User: The target is a myelin P2 protein-like protein from Ascidiacea, with this sequence: MASPLFGKWKLEKSDNFDNYMKAVGVNIALRKMGAVVSSTSEISDVGGNKLRINTQSTFKSADVTFPLGEEFEEHTMDGRVTKTTIVWEGNDKLHQVQKWNDGKRICTLDWIYVDGGMDLRLECDGVVCVRHHSKC

The starting minibinder is: MEYGFRRIDSKEYVRRVKEALEKPSAEVGFEDLEYEGREFVRAKIIEDGEKVIFLSDVETDIEYNAEDDDEVREIMEAIVENQ

Predicted starting complex, target first:
Amino acid sequence: MASPLFGKWKLEKSDNFDNYMKAVGVNIALRKMGAVVSSTSEISDVGGNKLRINTQSTFKSADVTFPLGEEFEEHTMDGRVTKTTIVWEGNDKLHQVQKWNDGKRICTLDWIYVDGGMDLRLECDGVVCVRHHSKC
Amino acid sequence: MEYGFRRIDSKEYVRRVKEALEKPSAEVGFEDLEYEGREFVRAKIIEDGEKVIFLSDVETDIEYNAEDDDEVREIMEAIVENQ
């Protein structure tokens, strides 16, 4: 499946990231570091109805290969173990849902192609954060 | 008992750790610690065989510079005993 999301993306800026991290339960000591470091994310098609999202930073990293539309166990950069589902919405948006604490906690991540860039829209408990990326 | 331990300014803590994270020659590790229900984060920087340890008290947002892991434990114990 062709998608403008495939490729490597560099984080340029974040809107409201501290409040999102608070909502997820990240403590202040870790939020202070998360607020000042940058990252790259590479999204690729690895065949077999699977994608790979590889996020690298000097602080925390995650390299996840997952089946589209099937729930998998995700070990998040902030230390949660979640039941996660990721699906396409069209060819320019990935919709990711993370559930933990027996489904009592939920957050969503939307990876959205926008005007030659990529926005990662995060939502937890009504708190919305947008992390803006440029193609690299 | 924070009077007997070396505190570090929070901006200086962030600056020092970020600087180390950006150096290929340095290793930086973070560990969540808990002592009697109180949460802490230990940041350890290793560069050229030298070690720098910071301990953050999550409740107060106060950072300390510790000489070693024994002092980390002493700081946590002292903070809890003075609650």

Expert: Every structure and binding outcome here comes from computation, not from experiment.

User: The first step is L21F+S56F+E67K. How does it fare?

Expert: It is a better predicted binder and becomes the template, the design that further swaps build on. In the binder's first helix, F21 lies against target F59 and K60, whereas L21 meets T58 and F59. On the third strand, S56 only grazes target A29, but F56 covers I28, A29 and K32. Binder Y13 also gains a hydrogen bond to the target's A29 backbone, while loop position 67 stays clear. Added nonpolar contact plausibly helps, though no swap is isolated.

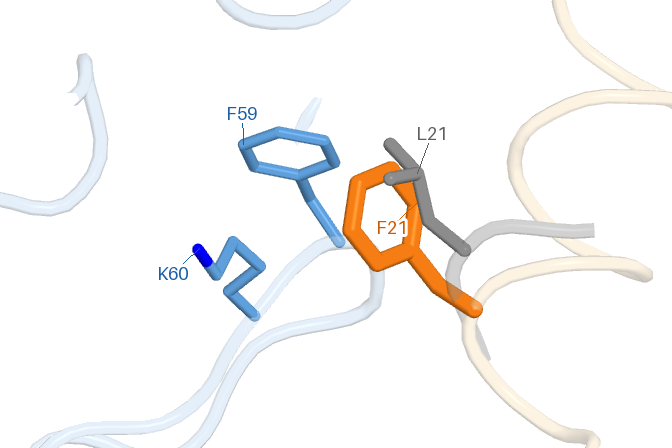
L21F beside target F59 and K60, with the old binder overlaid on the new pose, the old side chain gray, the new one orange and target residues blue. Each close-up shows one of several predicted models, with close polar atoms joined by dashes; the discussion ignores those that don't recur across predictions.

User: What about D48N+V58A+D61E?

Expert: Predicted binding is far poorer, and no reliable complex emerges. In the template, D61 on the fourth strand rests on target I28 and forms a salt bridge with K32, while loop residues D48 and V58 contribute little or no contact. That leaves the drop unexplained.

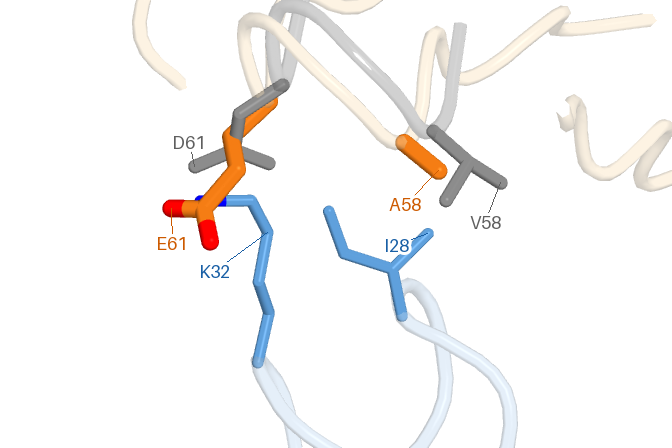
D61E and V58A with target I28 and K32.

User: And V58A+D61E+N65E?

Expert: This gives a better predicted binder, our new template. The longer E61 still rests on target I28 but pairs with R31 instead of K32. Binder A58 and fourth-strand E65 make no lasting contact. V58A and D61E also appear in the previous step, so their effect evidently depends on the accompanying swaps.

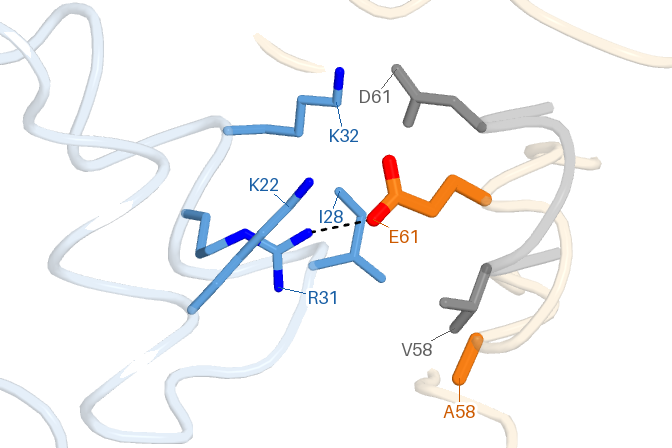
D61E and V58A with target K22, I28, R31 and K32.

User: Next comes F21L+F56N+E61A.

Expert: The result is a far poorer predicted binder, without a dependable pose. The swaps remove the rings that meet target F59, I28 and A29, along with the acid that pairs with R31. Any of those losses could matter.

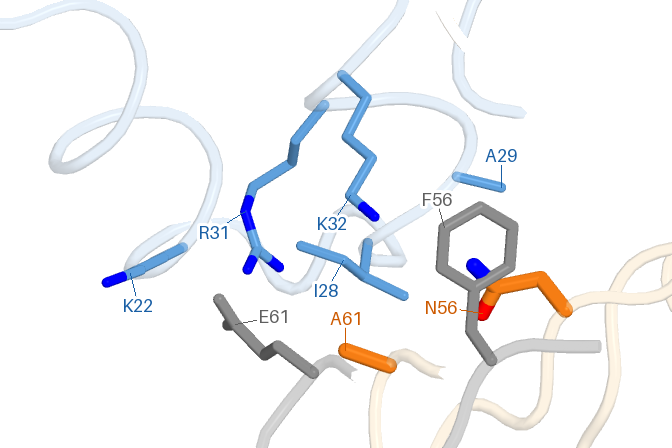
E61A and F56N with target K22, I28, A29, R31 and K32.

User: How does F21L+F56S+E61D+E65N do?

Expert: Restoring these starting residues makes a poorer predicted binder. The pose shifts: L21 meets target T58 instead of F59, S56 merely brushes A29, and D61 pairs with K32 instead of R31. Binder Y13 also loses its hold on target A29, which suggests that its placement depends on residues elsewhere.

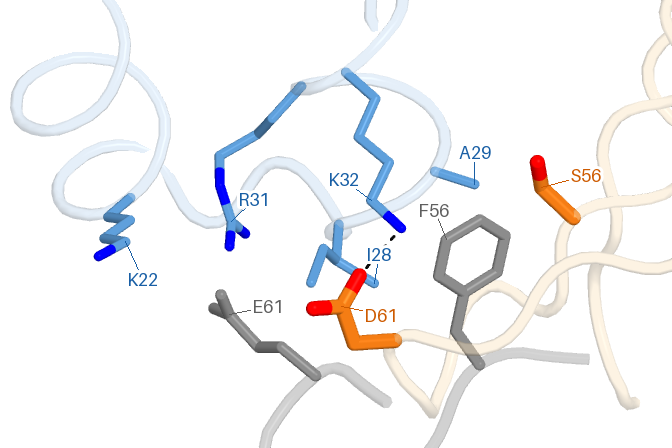
E61D and F56S with target K22, I28, A29, R31 and K32.

User: What happens with S10L+Y13F+F21L, all in the first helix?

Expert: Predicted binding becomes far poorer. L10 still touches target K32 but cannot make serine's hydrogen bond to it. F13 lacks the hydroxyl that bonds to the target's A29 backbone, and keeps only M33 of its former partners. L21 still reaches target F59. The missing hydroxyls are a plausible cause, since they may position the helix.

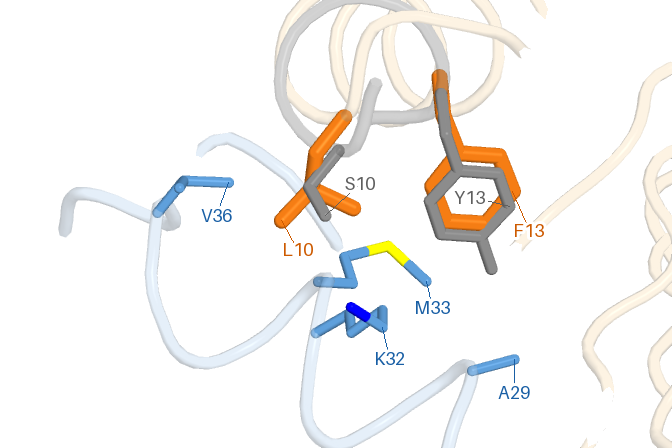
Y13F and S10L with target A29, K32, M33 and V36, the old binder overlaid on the new pose.

User: And F56L+E61D+A78S?

Expert: It is a far poorer predicted binder. L56 still covers target I28 and A29 and adds K32, but the shorter D61 has no bridge to R31. Binder Y13 and F30 lose target M33 and F59, respectively, while second-helix S78 stays out of contact. Keeping the residue classes while reducing their size seems insufficient here.

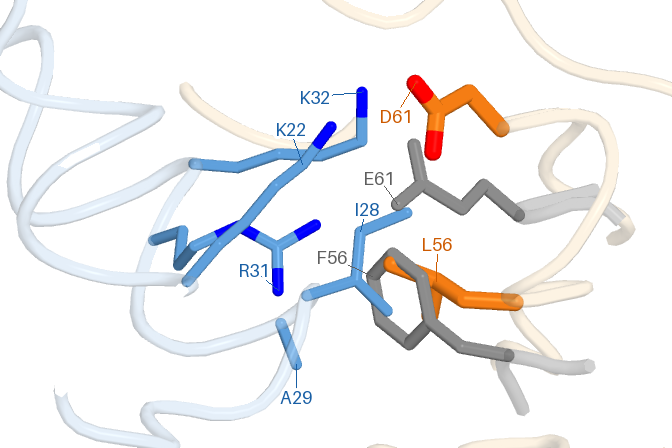
F56L and E61D with target K22, I28, A29, R31 and K32.

User: The next step is D9S+A43V+I46E+D48N.

Expert: We get a better predicted binder, and it takes over as the template. V43 on the second strand just brushes target A29, while its strandmate E46 and loop residues S9 and N48 make no steady contact. Binder F56 regains target K32, and binder V41 loses I28. These small changes do not explain the gain, but D48N is clearly tolerable in this setting.

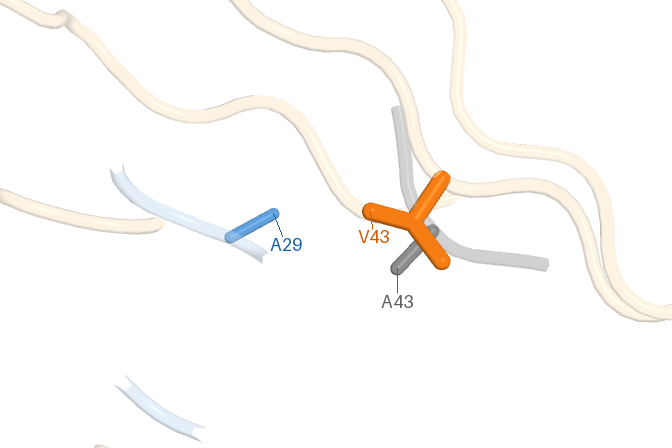
A43V beside target A29.

User: What does Y13L+D32S+V41A+E61Q do?

Expert: It makes a far poorer predicted binder. On the first and second strands, S32 keeps the hydrogen bond to target N27, and A41 still meets N27 and A29. However, L13 loses the bond to the target's A29 backbone and hardly reaches M33, while neutral Q61 gives up I28 and the R31 bridge. Positions 13 and 61 are therefore the likelier causes.

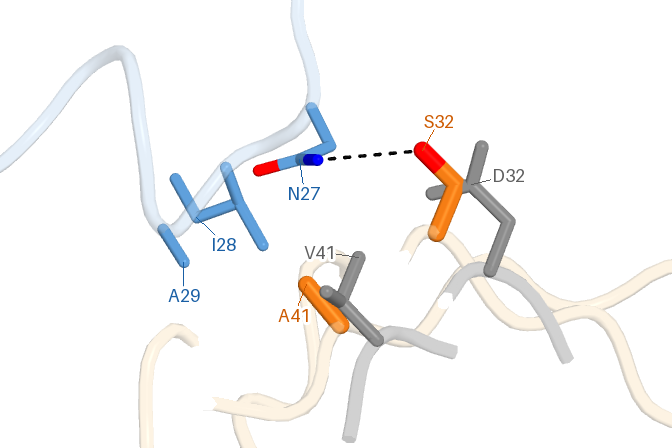
V41A and D32S with target N27, I28 and A29.

User: How about F21A+V41I+F56Y?

Expert: This is a far poorer predicted binder, with no trustworthy pose. The swaps remove a ring from beside target F59 and K60, add bulk near N27 and A29, and add a hydroxyl to the ring covering I28, A29 and K32. Crowding around target A29 is possible, but the effects cannot be separated.

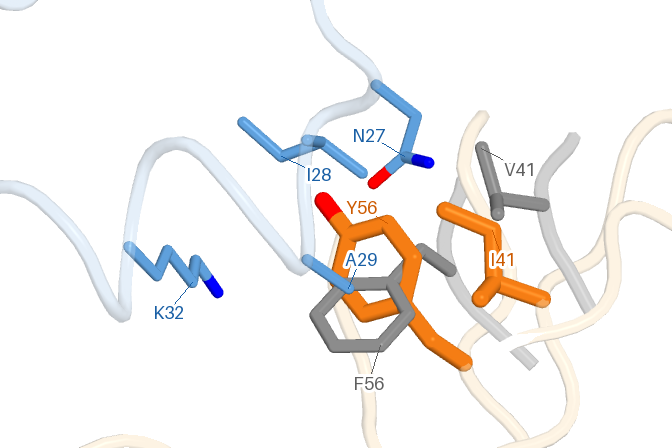
V41I and F56Y with target N27, I28, A29 and K32.

User: Now V17R+K18S+E61P+E63K.

Expert: Predicted binding is far poorer, and the complex cannot be placed reliably. In the first helix, R17 puts a charge where valine meets target M33, and S18 replaces a marginal contact. P61 removes the acid facing target R31 and may distort the fourth strand, where K63 brings a positive charge near target K32.

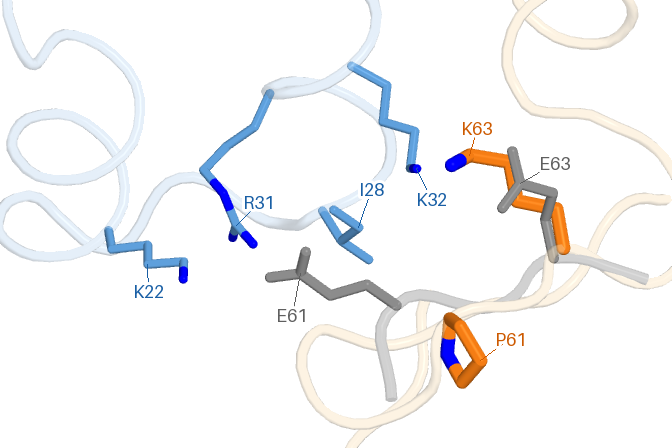
E61P and E63K with target K22, I28, R31 and K32, the variant overlaid on the template's pose.

User: And F21M+V41I+F56L+A58V?

Expert: These mostly conservative swaps yield a far poorer predicted binder. M21 keeps target F59 but loses K60, and L56 keeps A29 but loses I28 and K32. I41 and V58 have the same partners as before, although binder D32 loses its bond to target N27. Both F56L variants fare badly, hinting that the broad ring fits better.

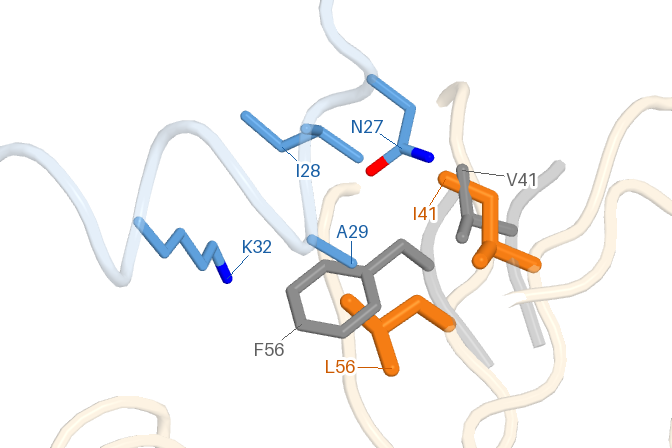
V41I and F56L with target N27, I28, A29 and K32.

User: What comes of Y13L+F30L+E61L+E81D?

Expert: A far poorer predicted binder, with no convincing pose. Besides removing the Y13 hydroxyl and E61 charge, it takes away the first-strand F30 ring, which spans target A29, L30 and F59. E81 in the second helix has no steady contact to lose, so the other swaps are more suspect.

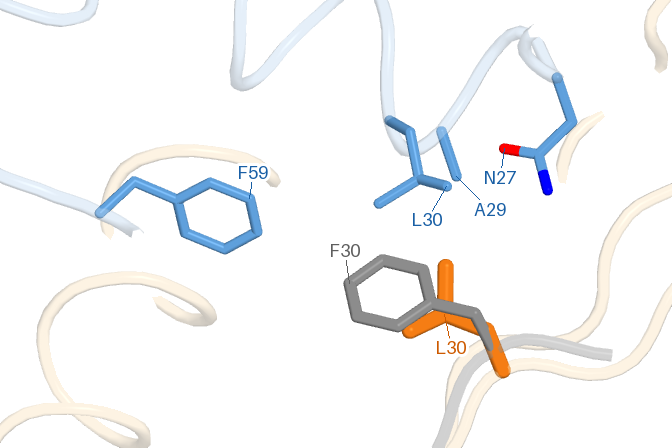
F30L with target N27, A29, L30 and F59, the variant overlaid on the template's pose.

User: Then K18N+F30N+E61K?

Expert: The predicted binder is far poorer and again has no reliable placement. Binder K18 has only glancing contacts to lose, but N30 offers a polar amide to a nonpolar patch, and K61 may repel target R31.

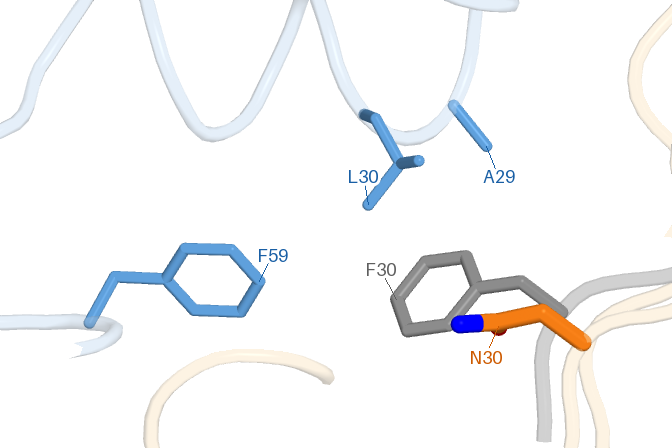
F30N with target A29, L30 and F59, the variant overlaid on the template's pose.

User: What about K18E+F21A?

Expert: That pair produces a better predicted binder and is kept as the template. Where K18 skims target M33, V36 and T58, E18 forms a hydrogen bond to T58. A21 loses target K60 but still touches F59, which binder V17 now reaches too. Binder E61 adds a hydrogen bond with target K32 that involves backbone. The helix may settle more snugly, and position 21 evidently needs no ring alongside E18.

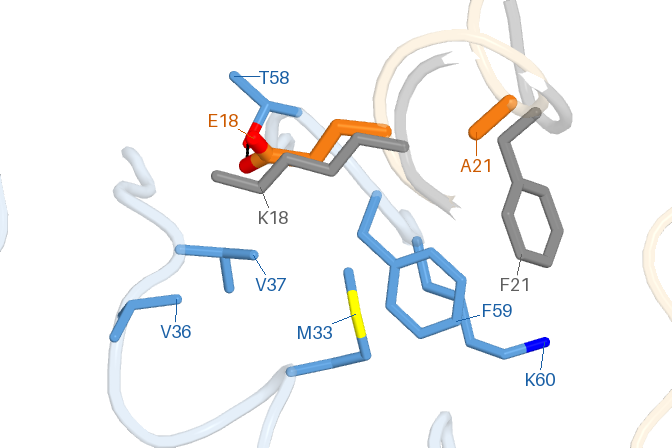
K18E and F21A with target M33, V36, V37, T58, F59 and K60.

User: How does E18R+F30L compare?

Expert: It comes out a poorer predicted binder. R18 still touches target T58 but makes its hydrogen bond to the V36 backbone instead. Binder L30 retains target L30 while losing A29 and F59, so reduced coverage may contribute.

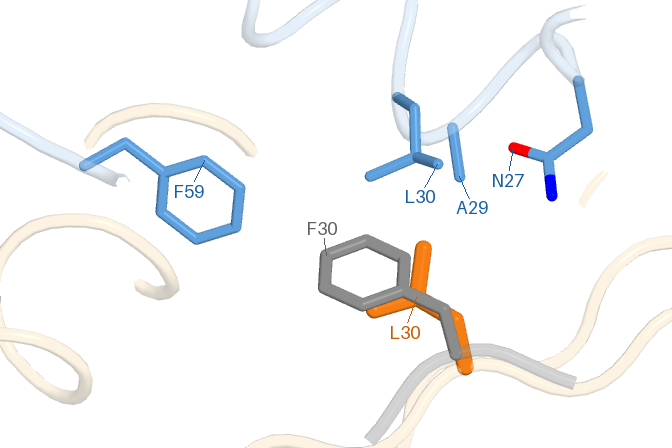
F30L with target N27, A29, L30 and F59.

User: And F30I+V41L?

Expert: Predicted binding turns far poorer. I30 likewise reaches only target L30. L41 adds target I28, but binder D32 loses its bond to N27, and the binder's E61 and E63 lose some of their contact with target K32. The larger leucine may unsettle the sheet, compounding the missing ring.

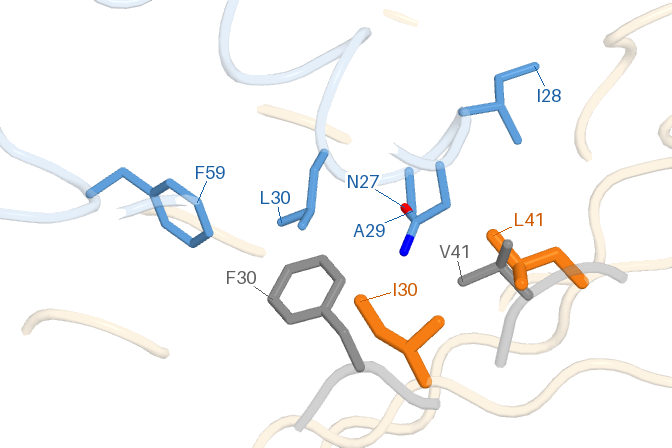
V41L and F30I with target N27, I28, A29, L30 and F59.

User: What does V17F+E63D give?

Expert: A far poorer predicted binder. F17 meets target M33 and F59 just as valine does, and D63 keeps the salt bridge to target K32. The visible loss is the bond from binder E18 to target T58. The ring may push the helix outward, though the contacts hardly explain so large a drop.

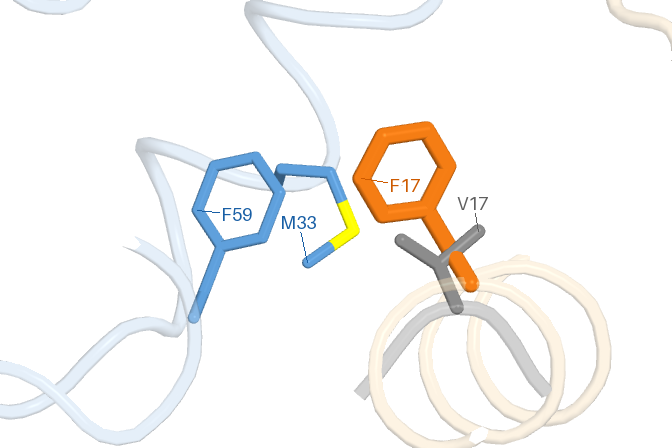
V17F with target M33 and F59.

User: Which design is best overall, and what does this target want?

Expert: The template made by K18E+F21A, a far better predicted binder than the start, with a confidently modelled interface: MEYGFRRISSKEYVRRVEEAAEKPSAEVGFEDLEYEGREFVRVKIEENGEKVIFLFDAETEIEYEAKDDDEVREIMEAIVENQ

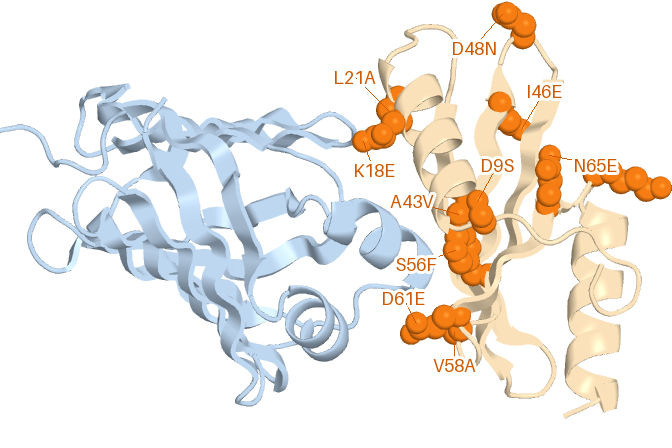
The whole final complex, with the target pale blue, the binder pale orange and side chains that differ from the start as orange spheres.

The predictions favor a binder that surrounds the target's I28 to M33 helical stretch and extends to T58 and F59. Since every step combines swaps, individual preferences remain inferences.

Aromatic side chains supply the broad contacts. Binder F30 spans target A29, L30 and F59, F56 covers I28, A29 and K32, and Y13 combines packing with a hydrogen bond to the A29 backbone. Compact nonpolar residues fill in, with binder V14, V17 and A21 along target V36, M33 and F59, and binder V41 beside target N27 and A29.

Around these, the predictions favor acids at binder E61 and E63, facing target R31 and K32, and hydrogen bonds from binder S10, E18 and D32 to target K32, T58 and N27, respectively. They disfavor combinations that replace the aromatics at 13, 30 or 56, enlarge 17 or 41, or shorten, neutralize or reverse the acid at 61.